Scientist: The target is a MarR family winged helix-turn-helix transcriptional regulator from Clostridioides mangenotii.

Target sequence: MHKEISEILYDEFRDFVILSRLRQIELLKNHKIGRAAMSQGRLLECLHKNNGIAQKELSEMLDIRPGSLSELVTKAENRKLIERRDNPDDKRVTNIFLTEKGLREVQKFIVLYREMTKDIFDSLSDKEQSALCTKLKELNKSIDSKLER

Starting minibinder: SKAYYDRKIESLRKSKAELEPYLDEDDDDDDDLDKMDAAIERYFLRNGGPGFGALFFTKRELRELIREVEDLIRRKERERREA

Here is the predicted structure of the unmutated complex.
């Protein structure tokens, strides 16, 4: 049975995504990162981008109930990754900050993310990676255009 | 060759088995982790995708990955029969 090159290419993309995600899990396991740490890591990224955000704003941004957010923040605070501070201008407002330990965890995750992306693509030269990136951008733009019609 | 496919399928089955503990971890926090996973998905959909947060998997993403690996195994089993 003969497959067209576009069908082969589509199957290869699907396989690549699956295999890269399996490799990613393997790397997380090698660094002893369990599921609880995964959820904390995503919270830490959100706070790294929004350090000092009011807890109410964070609840709205994440679209979760304030009580549920308070529980998650408390768990991260117990691990010394974040801290709550009362707003000196309005004691009804609680602001959430990364601690020094939280920032160190973020830096470790940034380094690990770079390590993972290098590992996934290292069979390709920098030039080959750039060419692939360009082609993927072209494909994305084409699909976006079709979806807008 | 059938030996090639046997090695590939075995590797995929091992990888799949290594995913299962991630779904079973942290039982005492399960409801909170589900809420965080859902919130994270919404946040990244609205904000152009994660930076280093792409490193991590939600519970939903882990279940999807397991299903995708199962489908890949089935495809390789078909290819083996035809080899």
């Amino acid at each position: 049975m003969h497959k067209e090159i576009s069908e082969i290419l589509y199957d290869e993309f699907r396989d690549f995504v699956i295999l890269s995600r399996l490799r990613q899990i393997e790397l997380l396991k090698n660094h002893k990162i369990g599921r609880a740490a995964m959820s904390q890591g995503r919270l830490l990224e959100c706070l790294h981008k929004n350090n000092g955000i009011a807890q109410k704003e964070l609840s709205e941004m994440l679209d979760i109930r304030p009580g549920s957010l308070s529980e998650l923040v408390t768990k991260a605070e117990n691990r010394k990754l974040i801290e709550r501070r009362d707003n000196p201008d309005d004691k009804r407002v609680t602001n959430i900050f990364l601690t020094e330990k939280g920032l160190r965890e973020v830096q470790k995750f940034i380094v690990l993310y770079r390590e993972m992306t290098k590992d996934i693509f290292d069979s390709l030269s920098d030039k080959e990676q750039s060419a692939l990136c360009t082609k993927l951008k072209e494909l994305n733009k084409s699909i976006d255009s079709k979806l807008e019609r | 060759s059938k030996a090639y496919y046997d090695r590939k399928i075995e590797s995929l089955r091992k990888s799949k088995a290594e995913l299962e503990p991630y779904l079973d971890e942290d039982d005492d926090d399960d409801d909170d982790l589900d809420k965080m996973d859902a919130a994270i998905e919404r946040y990244f959909l609205r904000n152009g995708g994660p930076g280093f947060g792409a490193l991590f998997f939600t519970k939903r993403e882990l279940r999807e990955l397991i299903r995708e690996v199962e489908d890949l195994i089935r495809r390789k089993e078909r290819e083996r029969r035809e080899a």

Every structure here is a computed model, and every binding outcome is predicted from it rather than measured.

What do Ile40Asp, Phe52Tyr, Leu55Tyr and Val69Trp do to the binder in the first round?

Colleague: The result is far inferior by the score. Originally, binder Ile40 meets target Arg42, Val69 meets target Leu22, and loop residues Phe52 and Leu55 share target Phe109 and Tyr113. Added polarity and bulk may disrupt this packing, but the variant cannot be placed reliably.

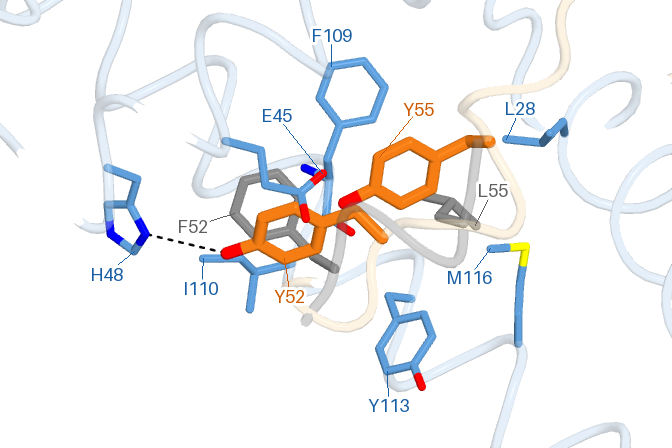
Phe52Tyr and Leu55Tyr near target Phe109 and Tyr113, with old side chains gray, new ones orange and target residues blue. The close-ups each come from a single predicted structure, whose polar contacts are dashed; the discussion ignores those that don't recur across predictions.

Scientist: What about Ser15Ala, Leu33Asp, Met36Leu and Phe44Met?

Colleague: They leave the score about level, so the start remains the working design. Binder Ala15 still reaches target Leu22. In helix 2, position 36 keeps target Leu72 but loses Leu43, position 44 eases off target Glu45, and position 33 has little contact to lose.

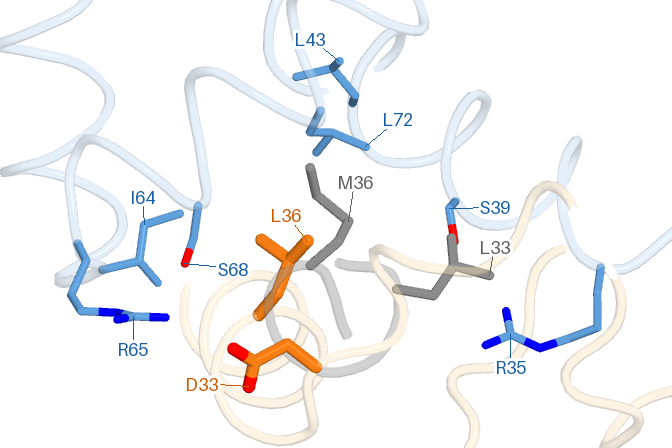
Met36Leu and Leu33Asp near target Ser39, Leu43 and Leu72.

Scientist: And Asp34Gln, Asp37Leu, Pro50Ala and Phe57Asn?

Colleague: By the score, that design is far inferior. Binder Leu37 cannot keep aspartate's salt bridge to target Arg35. In the loop, small, polar Asn57 gives up phenylalanine's contacts with target Arg21, Gln24 and Ile25. Either loss could contribute.

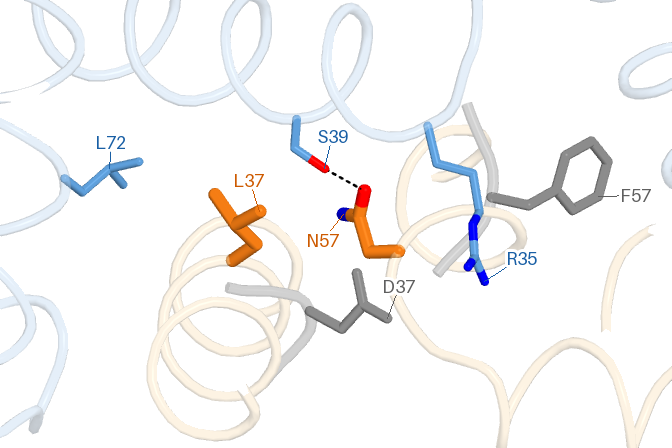
Phe57Asn and Asp37Leu near target Arg35 and Ser39, with the old binder overlaid on the new pose.

Scientist: How do Tyr22Leu, Met36Ala, Ala38Gln and Phe44Leu fare?

Colleague: This set is superior by the score and becomes the working design. Binder Leu44 reaches target Arg42 and Lys49 as well as Glu45, and binder Leu33 settles against target Glu71, Leu72 and Lys75. Smaller side chains may let helix 2 seat better, offsetting the loss of binder Tyr22's packing and its hydrogen bond to target Ile33. No single replacement can be credited.

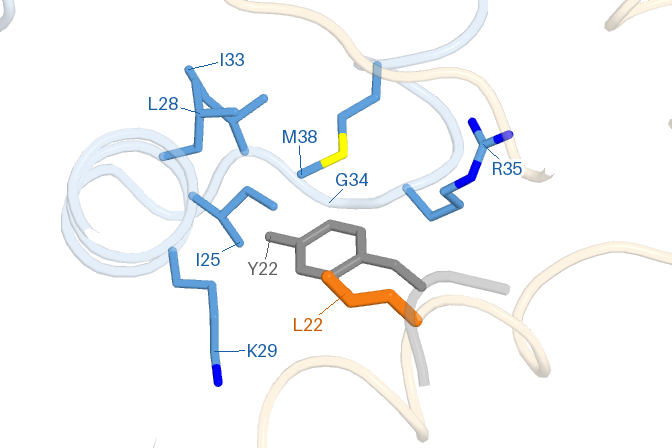
Tyr22Leu near target Ile25, Ile33 and Arg35.

Scientist: What follows from Pro21Glu, Glu41Gly, Gly53Ala and Phe57Met?

Colleague: The design is superior by the score, and all four join the working design. Binder Ala53 adds a methyl group against target Arg42 and Glu45. Flexible Met57 retains target Arg21 and Ile25, while its backbone hydrogen-bonds to target Arg35. A better loop fit may outweigh losing binder Glu41's salt bridge to target Arg42.

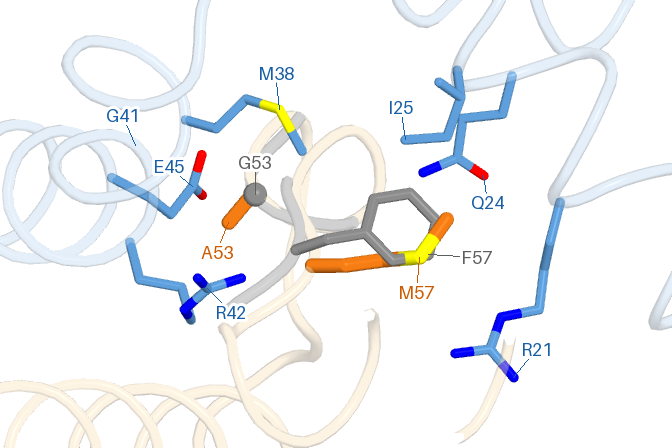
Phe57Met and Gly53Ala near target Arg21, Ile25, Arg42 and Glu45.

Scientist: How about Asp28Tyr, Phe52His, Leu72Tyr and Arg75Lys?

Colleague: They are inferior by the score. Binder His52 hydrogen-bonds to target Glu45 but loses Leu44 and Val106, nonpolar neighbors that probably suit phenylalanine better. Binder Tyr28 also trades a salt bridge to target Lys75 for packing.

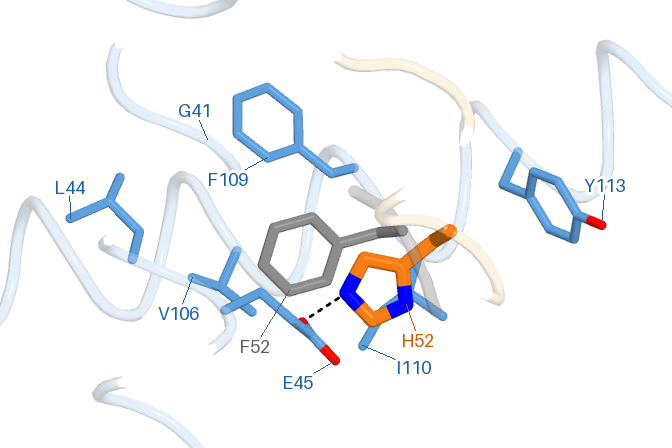
Phe52His near target Leu44, Glu45 and Val106.

Scientist: And a round with Asp32Glu, Ile40Ala, Leu44Tyr and Phe52Ile?

Colleague: It comes out inferior by the score. Binder Ile52 also misses target Leu44 and Val106, suggesting that shape matters alongside hydrophobicity. On helix 2, short Ala40 loses target Leu43 and Leu62, and Tyr44 only grazes target Arg42.

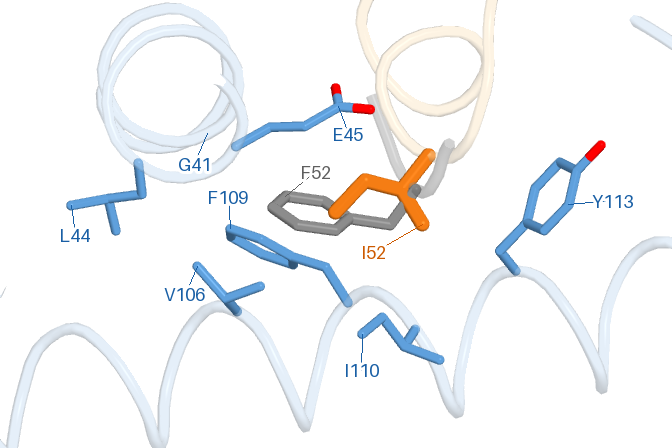
Phe52Ile near target Val106, Phe109 and Ile110.

Scientist: What happens with Tyr43Val, Phe52Trp, Met57Thr and Glu61Tyr?

Colleague: That combination is far inferior by the score. Binder Val43 lacks the ring that reaches target Cys46 and Met61. In the loop, Trp52 loses target Leu44, and Thr57 makes backbone hydrogen bonds without covering target Arg21 and Ile25. The cost may be spread across these patches.

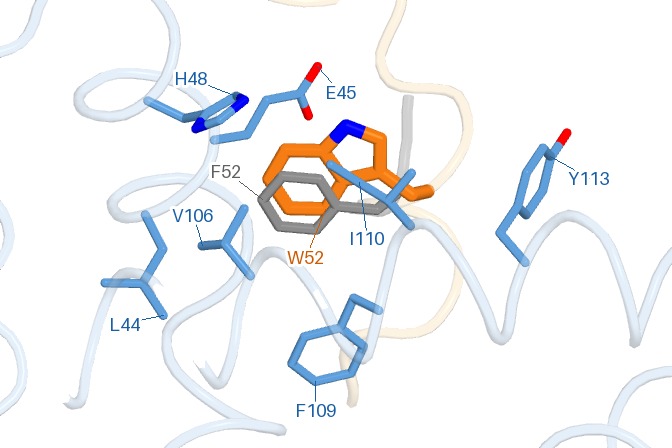
Phe52Trp near target Leu44, Phe109 and Tyr113.

Scientist: What of Leu19Phe, Asp32Asn, Glu68Asp and Val69Ile?

Colleague: By the score, they are far inferior. Neutral Asn32 loses the salt bridge to target Arg65, and some helix 1 packing disappears. Yet binder positions 19, 68 and 69 keep their partners, so the contacts do not fully explain so large a drop.

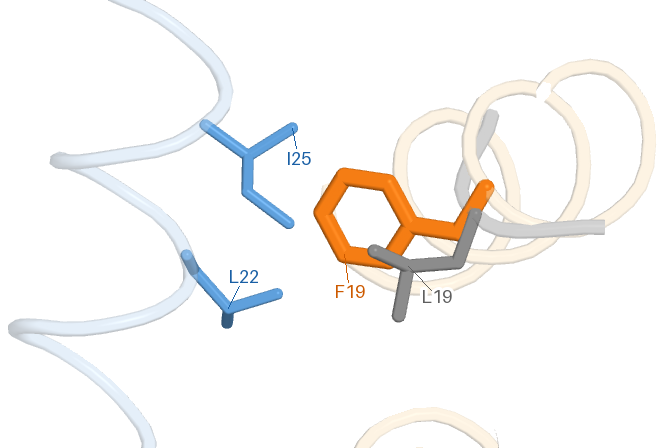
Leu19Phe near target Leu22 and Ile25.

Scientist: Suppose the replacements are Leu22Tyr, Leu33Ala, Ala53Leu and Leu72Phe?

Colleague: The variant is inferior by the score. Binder Tyr22 regains its hydrogen bond to target Ile33, and Phe72 adds packing. However, binder Ala33 only skims the target helix from Ser68 to Lys75, and bulkier Leu53 loses target Arg42, which may outweigh those gains.

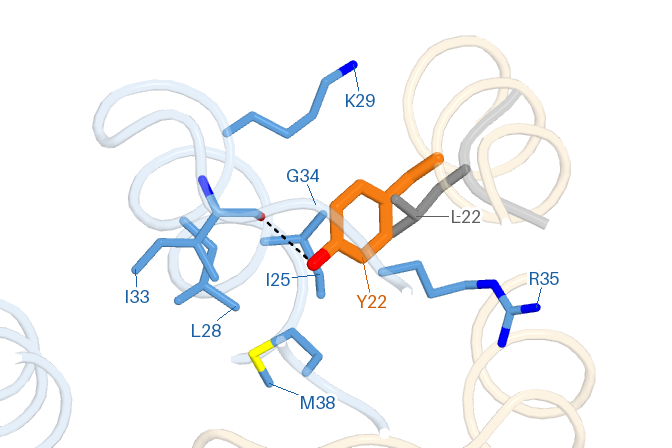
Leu22Tyr near target Lys29, Ile33 and Met38.

Scientist: And Leu22Tyr with Ala36Met, Ile40Val and Met57Phe?

Colleague: That proves inferior by the score. The restored starting residues at 22, 36 and 57 all broaden their packing. Meanwhile, binder Val40 loses target Leu43, Phe57 lacks the backbone bond to target Arg35, and binder Glu18 loses its salt bridge to target Lys29. Broader packing alone seems insufficient.

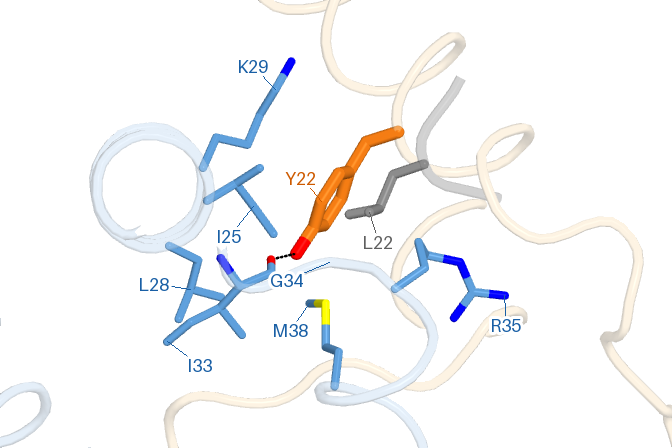
Leu22Tyr near target Ile25, Lys29 and Arg35.

Scientist: Where do Leu12Pro, Leu22Ile, Lys59Asp and Leu62His land?

Colleague: They are far inferior by the score. Binder Asp59 gains a salt bridge to target Arg35, but His62 loosens its contact there, and Ile22 loses target Ile25, Gly34 and Met38. Proline, lacking a backbone hydrogen-bond donor, may also distort helix 1.

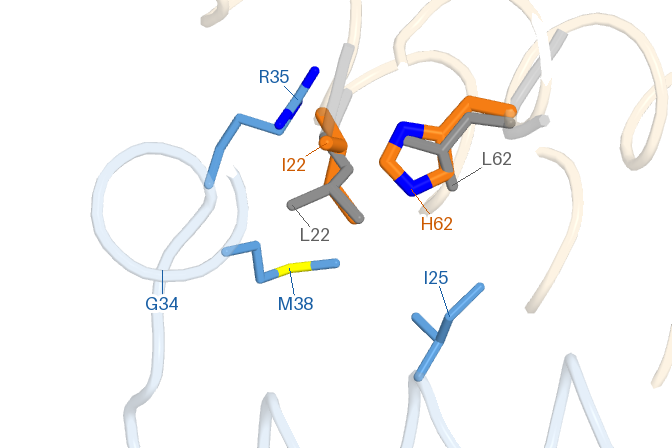
Leu22Ile and Leu62His near target Arg35 and Met38.

Scientist: What do Leu22Val, Asp30Arg, Asp32Asn and Tyr43Leu give?

Colleague: A design that is inferior by the score. Binder Arg30 turns a likely repulsion with target Glu71 into a salt bridge, but Asn32 forfeits the one with target Arg65. Binder Val22 keeps only target Met38, and binder Leu43 misses target Cys46, probably because both are too short.

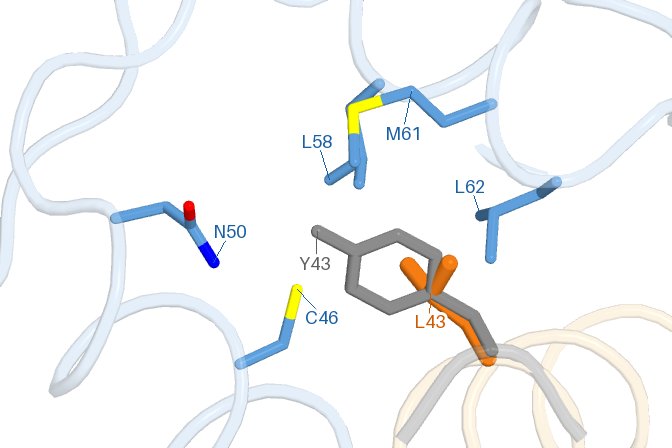
Tyr43Leu near target Cys46, Met61 and Leu62.

Scientist: How does a round of Leu22Thr, Glu25Arg, Tyr43His and Ala53Lys go?

Colleague: It is far inferior by the score. Binder Lys53 puts positive charge near target Arg21, a likely repulsion. On helix 1, Thr22 sheds leucine's packing and Arg25 loses the hydrogen bond to target Arg35. Binder His43 also misses target Cys46.

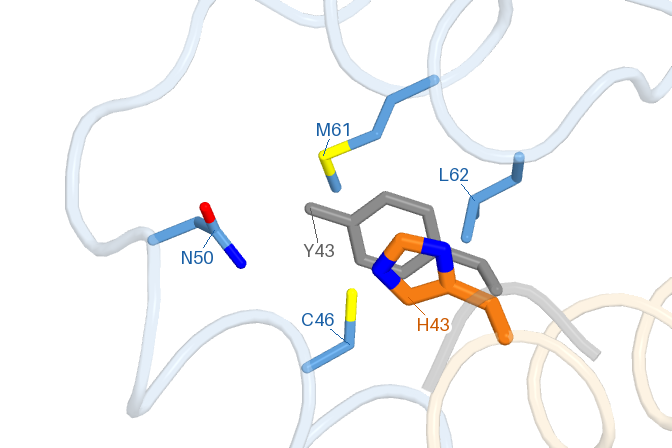
Tyr43His near target Cys46, Met61 and Leu62.

Scientist: What about Leu22Val, Phe56Leu, Leu62Val and Glu68Arg?

Colleague: By the score, this set is inferior. In the binder loop, Leu56 loses target Leu28 and the backbone hydrogen bond to target Arg42. Neither new valine holds a lasting contact, suggesting that leucine's reach helps around target Arg35.

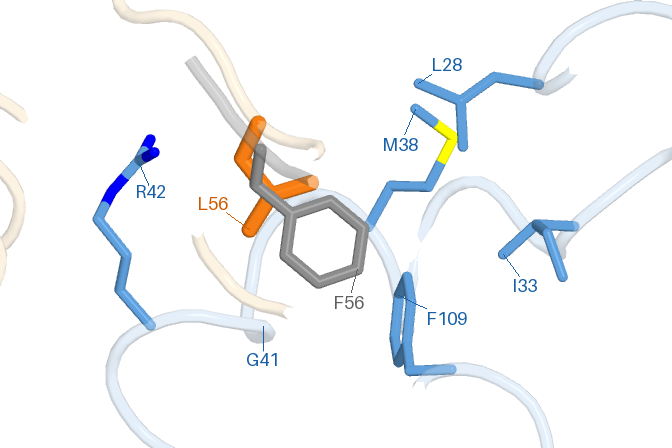
Phe56Leu near target Leu28, Met38 and Phe109.

Scientist: And Leu22Tyr, Asp32Glu, Asp37Asn and Met57Glu?

Colleague: They roughly tie by the score, and the working design stands. Binder positions 32 and 37 lose salt bridges to target Arg65 and Arg42, respectively. In exchange, Glu57 pairs with target Arg21 and Tyr22 hydrogen-bonds to target Ile33, so gains and losses may cancel.

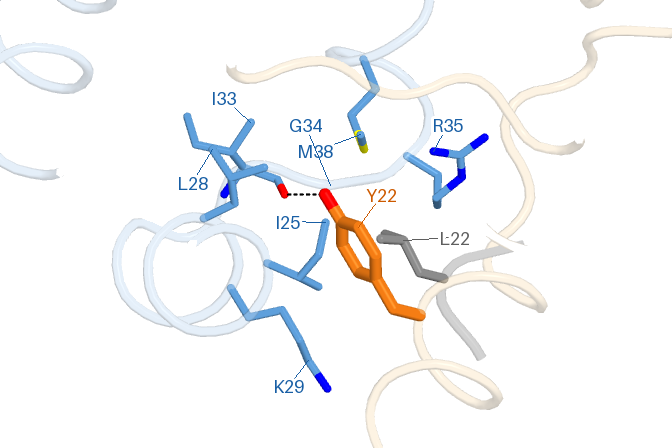
Leu22Tyr near target Ile33, Gly34 and Met38.

Scientist: What comes of Ser15Arg, Glu18Asp, Phe56Trp and Met57Gln?

Colleague: The outcome is inferior by the score. Binder Trp56 gains a hydrogen bond to target Glu45 but loses target Leu28, as leucine does there. Binder Gln57 leaves target Arg21, and shorter Asp18 no longer forms a salt bridge with target Lys29.

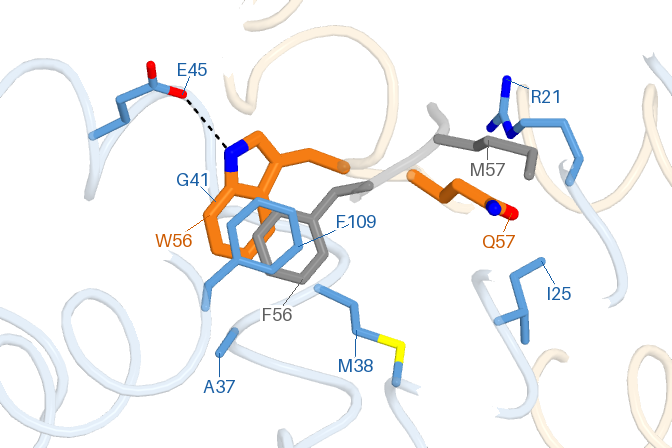
Phe56Trp and Met57Gln near target Ile25, Met38 and Glu45.

Scientist: Which design is best overall?

Colleague: The one carrying Tyr22Leu, Met36Ala, Ala38Gln and Phe44Leu, plus Pro21Glu, Glu41Gly, Gly53Ala and Phe57Met. It is superior to the start by the score, with a confidently predicted interface.

Its sequence: SKAYYDRKIESLRKSKAELEELLDEDDDDDDDLDKADQAIGRYLLRNGGPGFAALFMTKRELRELIREVEDLIRRKERERREA

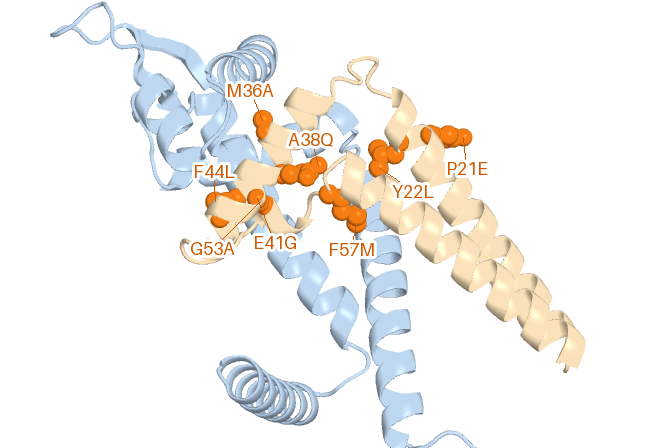
The whole final complex, with the target pale blue, the binder pale orange and side chains differing from the start as orange spheres.

Scientist: So what does this target want from a binder?

Colleague: The predictions favor a largely hydrophobic binder loop: Phe52, Leu55 and Phe56 around target Phe109, small Ala53, and Met57 beside target Arg21, where glutamate also appears tolerable. On helix 2, they favor sizable packing residues at Leu33, Ile40, Tyr43 and Leu44, while acidic Asp32 and Asp37 meet target arginines. Binder Leu19, Leu65 and Val69 cover target Leu22, and binder position 22 seems to suit leucine or tyrosine.

Because replacements come in groups, each preference is an inference. The predictions argue against replacing the binder's loop phenylalanines, shrinking positions 33, 40 or 43, using beta-branched residues at 22, or putting lysine at 53 or proline at 12.